The binder covers a patch formed by two helical stretches of its target and the loop between them, where nonpolar side chains lie among serines and charged residues. The target is a carrier domain-containing protein from Micromonosporaceae, and the binder is an 81-residue minibinder.

Target sequence: MRRTRAGTVTAAQVSPPDVAAVVRAAWQEVFDTPHLADDADFFALGGSSLHAVRIIARVGEDLDLDVSVRAILETRTIRAMVSWVRAALADAGDGDRCDS

Starting binder: PSERLRRDLERLFRQIRRFLRARGGKGPPRKEDVRRIFHDIIRILDRYPDSPEAHRIVQRYADFLFPIGVEIEDRERRARQ

Every structure and outcome here is a model's prediction, and none is a laboratory measurement.

At the start, the binder's second and third helices set F38, I42, L45, Q59, A62, F66 and V70 against a largely nonpolar surface that includes target L50, V53, V69 and L73. Around it, binder K31 and R35 pair with target D66, binder D63 and E73 hydrogen-bond to target S49 and S68 respectively, and binder D74 pairs with target R70. All substitutions are in the binder, and each mutant is compared with the template, the best design so far.

With R35Y, on the second helix, predicted affinity falls sharply. Arginine makes a salt bridge to target D66 and a hydrogen bond to the V67 backbone. Tyrosine instead lies against target S68 and V69 and bonds to the V69 backbone. Binder K31 also loses its bridge to D66, so the new contacts probably cannot repay the lost charge pairing.

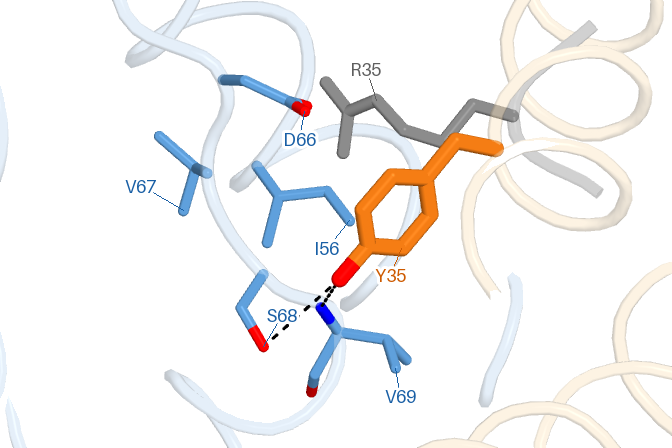
R35Y near target D66, V67, S68 and V69, with the old side chain gray, the new one orange and target residues blue. Throughout, dashed lines are the polar contacts of just the one model drawn; the text follows the consensus of the predictions, so the two can differ.

F38W, on the same helix, ranks worse. Both rings rest on target V53, but binder V70 loses touch with target R70. The larger ring may nudge the binder out of position.

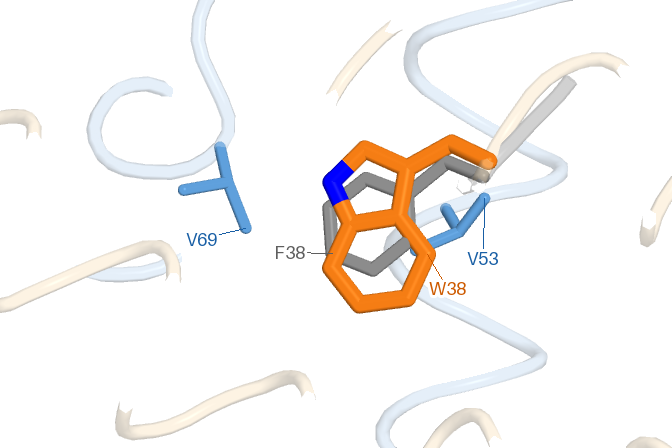
F38W beside target V53 and V69.

Combining D63N, F66P and V70F on the third helix makes the modelled interaction much weaker. The mutant has no reliable placement on the target. Proline removes the ring that touches target S49, A52, V53, V69 and L73 and may distort the helix, though the other two substitutions could contribute.

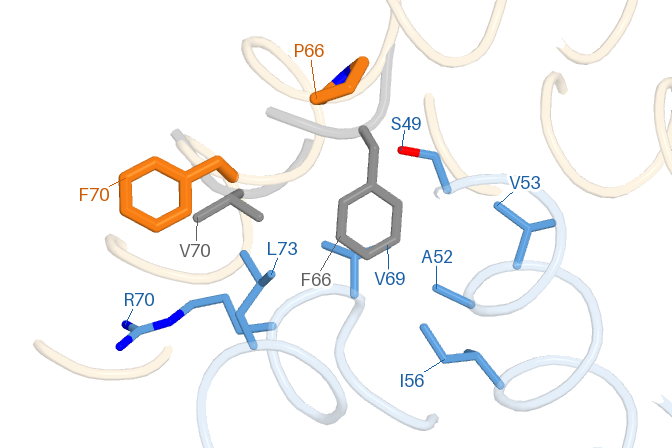
F66P and V70F laid onto the template's pose, near target S49, V53, V69 and L73.

V70I is predicted to bind better and becomes the template. Valine touches target V69 and R70, whereas isoleucine touches V69 and L73. Its extra carbon plausibly extends the nonpolar packing while adding little bulk.

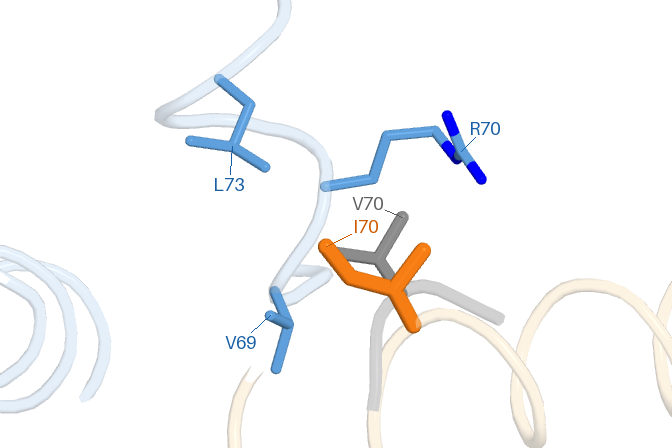
V70I among target V69, R70 and L73.

The mutant carrying F38Y, I41L and I70W ranks far worse, and the model cannot place it with confidence. In the template, F38 meets target V53, I41 only grazes target L50, and I70 sits on target V69 and L73. Tryptophan may be too large there, but it is not tested alone.

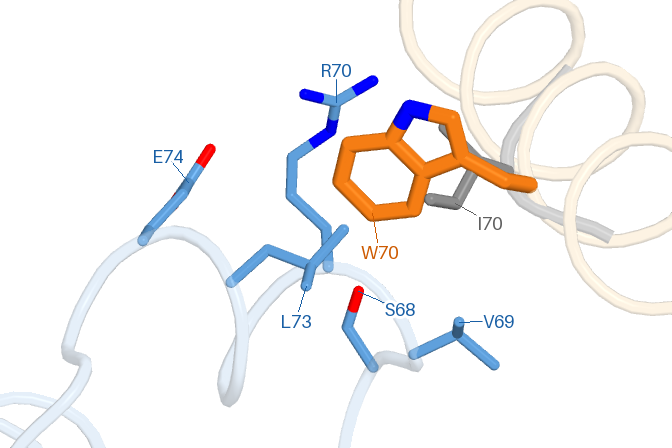
I70W overlaid on the template's pose, near target V69, R70 and L73.

When R35M joins E73T, predicted affinity falls steeply and the binding arrangement becomes uncertain. Methionine cannot form a salt bridge with target D66, and threonine is shorter than the glutamate that bonds to target S68 and the V69 backbone. Either loss could loosen the hold on this loop.

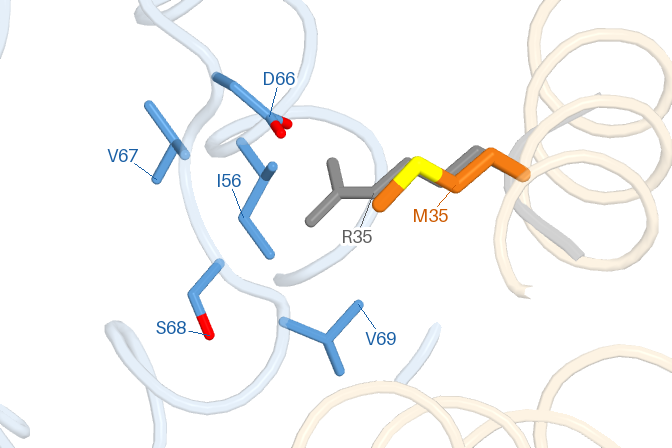
R35M laid onto the template's pose, near target D66 and V67.

G27A, Q59E and F66L together make the modelled interaction weaker. Binder position 27, in a loop, has no lasting target contact either way, and position 59 stays against target L50. Leucine keeps target S49, V69 and L73 but gives up A52 and V53, while binder E73 stops packing against V69. Reduced coverage is a plausible cause, although the new charge at 59 may also matter.

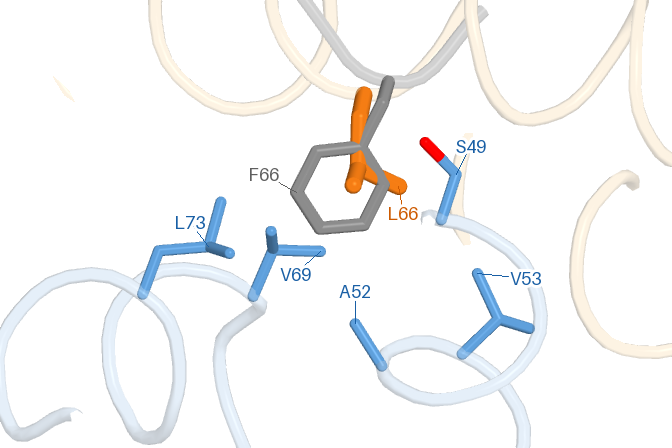
F66L facing target S49, A52, V53, V69 and L73.

D74E, on the third helix, is predicted to bind far worse. Both acids form a salt bridge with target R70, so the contacts do not explain the drop. Even a substitution that preserves charge can be costly.

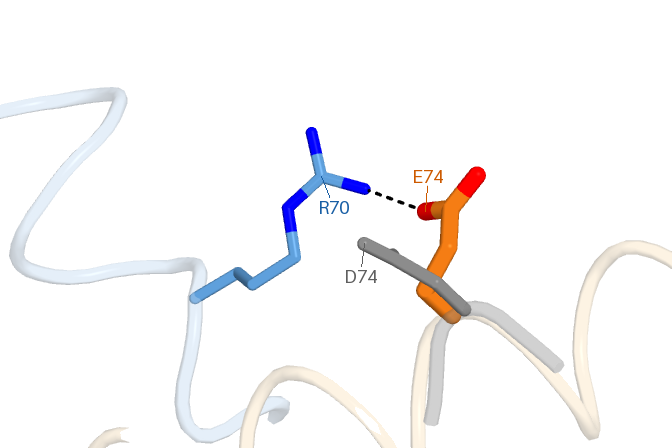
D74E next to target R70.

For E73N, predicted affinity falls a long way, and no dependable pose emerges. Glutamate lies along target S68 and V69, hydrogen-bonding to the serine and to the valine's backbone. Asparagine is shorter and neutral, so it probably lacks the reach or charge to hold that loop.

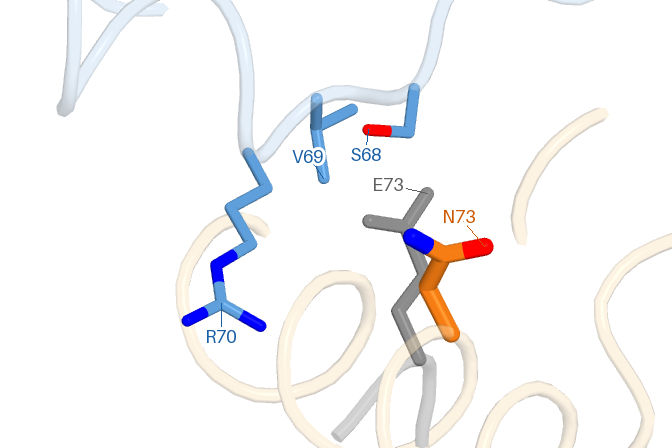
E73N near target S68, V69 and R70.

R35N, I42V and Q59I in combination rank far worse, leaving the binder's position unresolved. They alter the residues that meet target D66, the V53 and R54 pair, and L50, respectively. This is another mutant without a positive charge at 35, which is suggestive but does not single out that substitution.

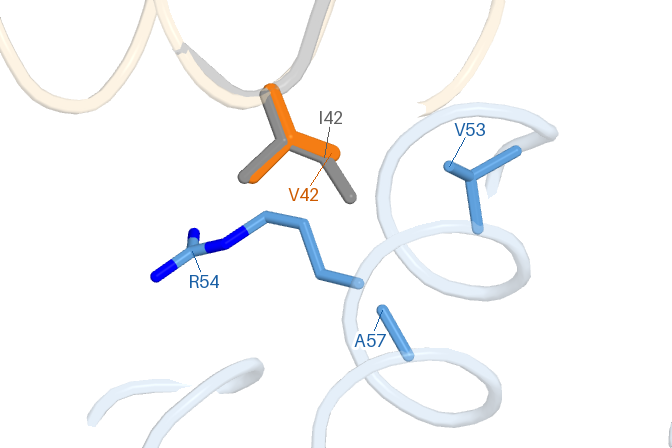
I42V overlaid on the template's pose, near target V53, R54 and A57.

With L45F and F66H, the modelled interaction gets much weaker. Phenylalanine at 45 keeps leucine's contacts with target L50 and R54. Histidine at 66 gains hydrogen bonds to target S49 and the V69 backbone but leaves A52, V53 and L73. Although binder F38 now reaches V69, binder H55 and V58 lose L50, and I70 loses L73. The added bonds seem a poor trade for so much nonpolar packing.

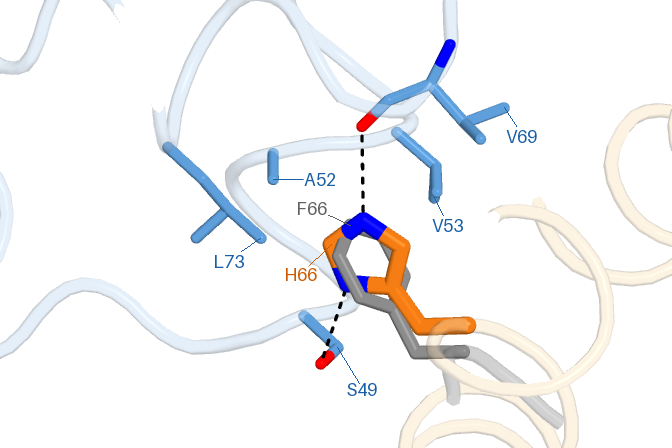
F66H facing target S49, A52, V53, V69 and L73.

A mutant with F38T, I70R and D74E is predicted to bind far worse and has no trustworthy docking arrangement. It removes the ring from target V53 and puts a charge where isoleucine meets target V69 and L73. Since D74E is very costly alone, the effect of the other two is unclear.

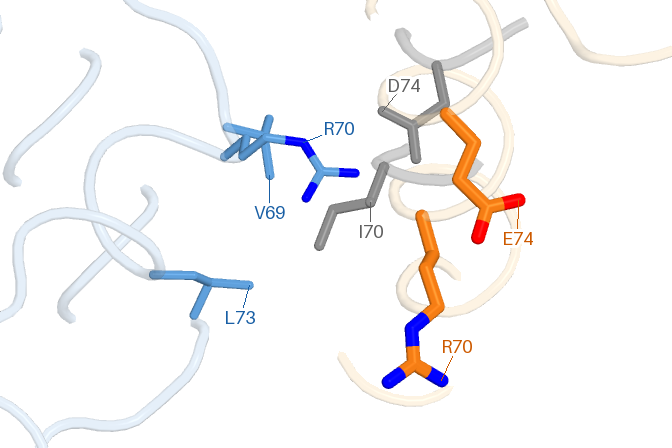
I70R and D74E laid onto the template's pose, near target V69, R70 and L73.

Pairing V58L with I70R, both on the third helix, ranks far worse. Leucine only brushes target L50, where valine sits snugly, and the new arginine keeps target L73 but loses V69. Binder E73 gains a bond to the backbone of target R70 but loses the one to S68, and binder K31 loses target D66. A positive charge may be ill suited to a nonpolar spot beside the target's own arginine, though V58L could share the cost.

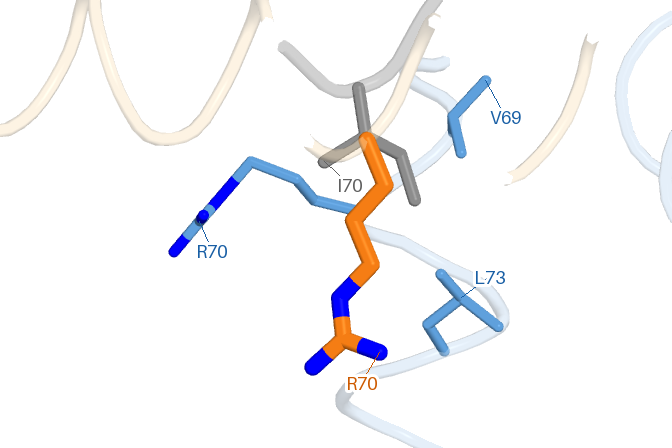
I70R among target V69, R70 and L73.

With S2P, I42V and F66Y, predicted affinity rises, and all three pass into the template. Binder position 2 has no steady target contact, and valine at 42 keeps target R54 but loses V53. Tyrosine retains target S49, A52 and V69, gives up V53 and L73, and hydrogen-bonds to the V69 backbone. Elsewhere, binder F38 gains V69 and binder D46 pairs with target R58, while binder D63 loses its bond to S49.

The histidine mutant makes the same backbone bond and fares badly, so any benefit from tyrosine probably also depends on its larger ring. None of the three substitutions can be credited alone.

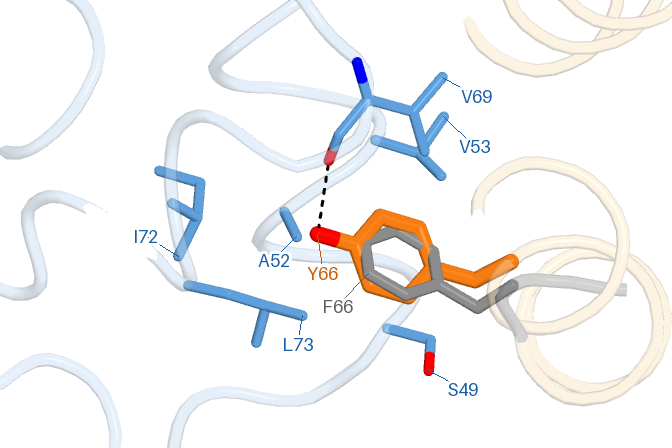
F66Y among target S49, A52, V53, V69, I72 and L73.

D74W makes the modelled interaction far weaker. Aspartate's salt bridge with target R70 gives way to a glancing contact. Because glutamate keeps the bridge and also ranks far worse, aspartate's short length may matter as well as its charge.

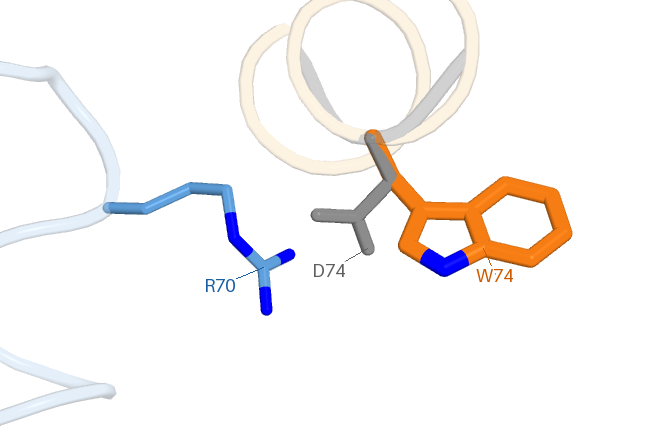
D74W near target R70, with the template laid onto the mutant's pose.

R35K with L45H is predicted to bind better, and both are carried forward. Lysine preserves the salt bridge to target D66 and adds a bond to the V67 backbone, which arginine is not making in this template. Histidine keeps target R54 but loses L50, and binder V42 regains target V53. Retaining the positive charge plausibly suits the acidic loop, but the gain belongs to the pair.

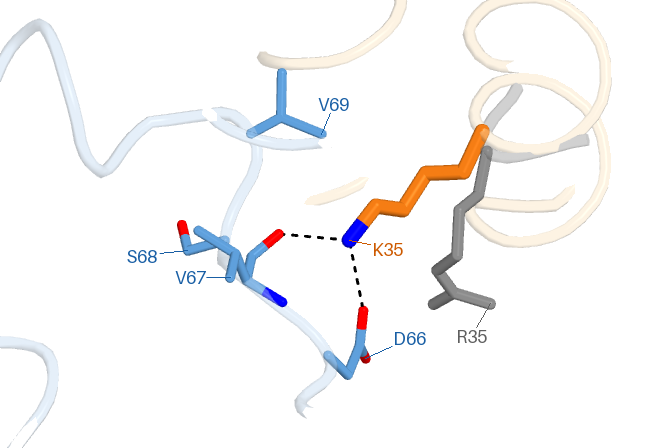
R35K beside target D66, V67, S68 and V69.

This last mutant is the best design overall. It carries S2P, R35K, I42V, L45H, F66Y and V70I, ranks far better than the start, and has a confidently predicted interface.

Final binder: PPERLRRDLERLFRQIRRFLRARGGKGPPRKEDVKRIFHDIVRIHDRYPDSPEAHRIVQRYADFLYPIGIEIEDRERRARQ

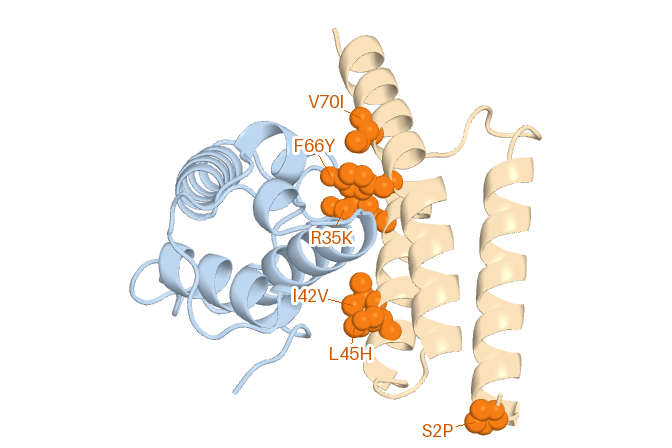
The final complex, with the target pale blue, the binder pale orange and side chains that differ from the start as orange spheres.

Against this target, the predictions favor a closely fitted nonpolar center. Binder F38 covers target V53 and V69, while a six-membered aromatic ring at binder 66, tyrosine in the best design, spans target S49, A52, V69 and L73. Isoleucine at binder 70, on target V69, R70 and L73, is the only improvement shown by a single substitution. Binder V58, Q59 and A62 cover target L50, and V42 and H45 meet target R54.

At the edges, the predictions favor positive side chains at binder 31 and 35 facing target D66, glutamate at binder 73 for target S68 and the nearby backbone, and aspartate at binder 74 for target R70. They argue against tryptophan at 38, removing the charge at 35, shortening 73 and enlarging 74. With less certainty, since these appear only in combinations, they also disfavor leucine, histidine or proline at binder 66 and aromatic or positively charged side chains at binder 70.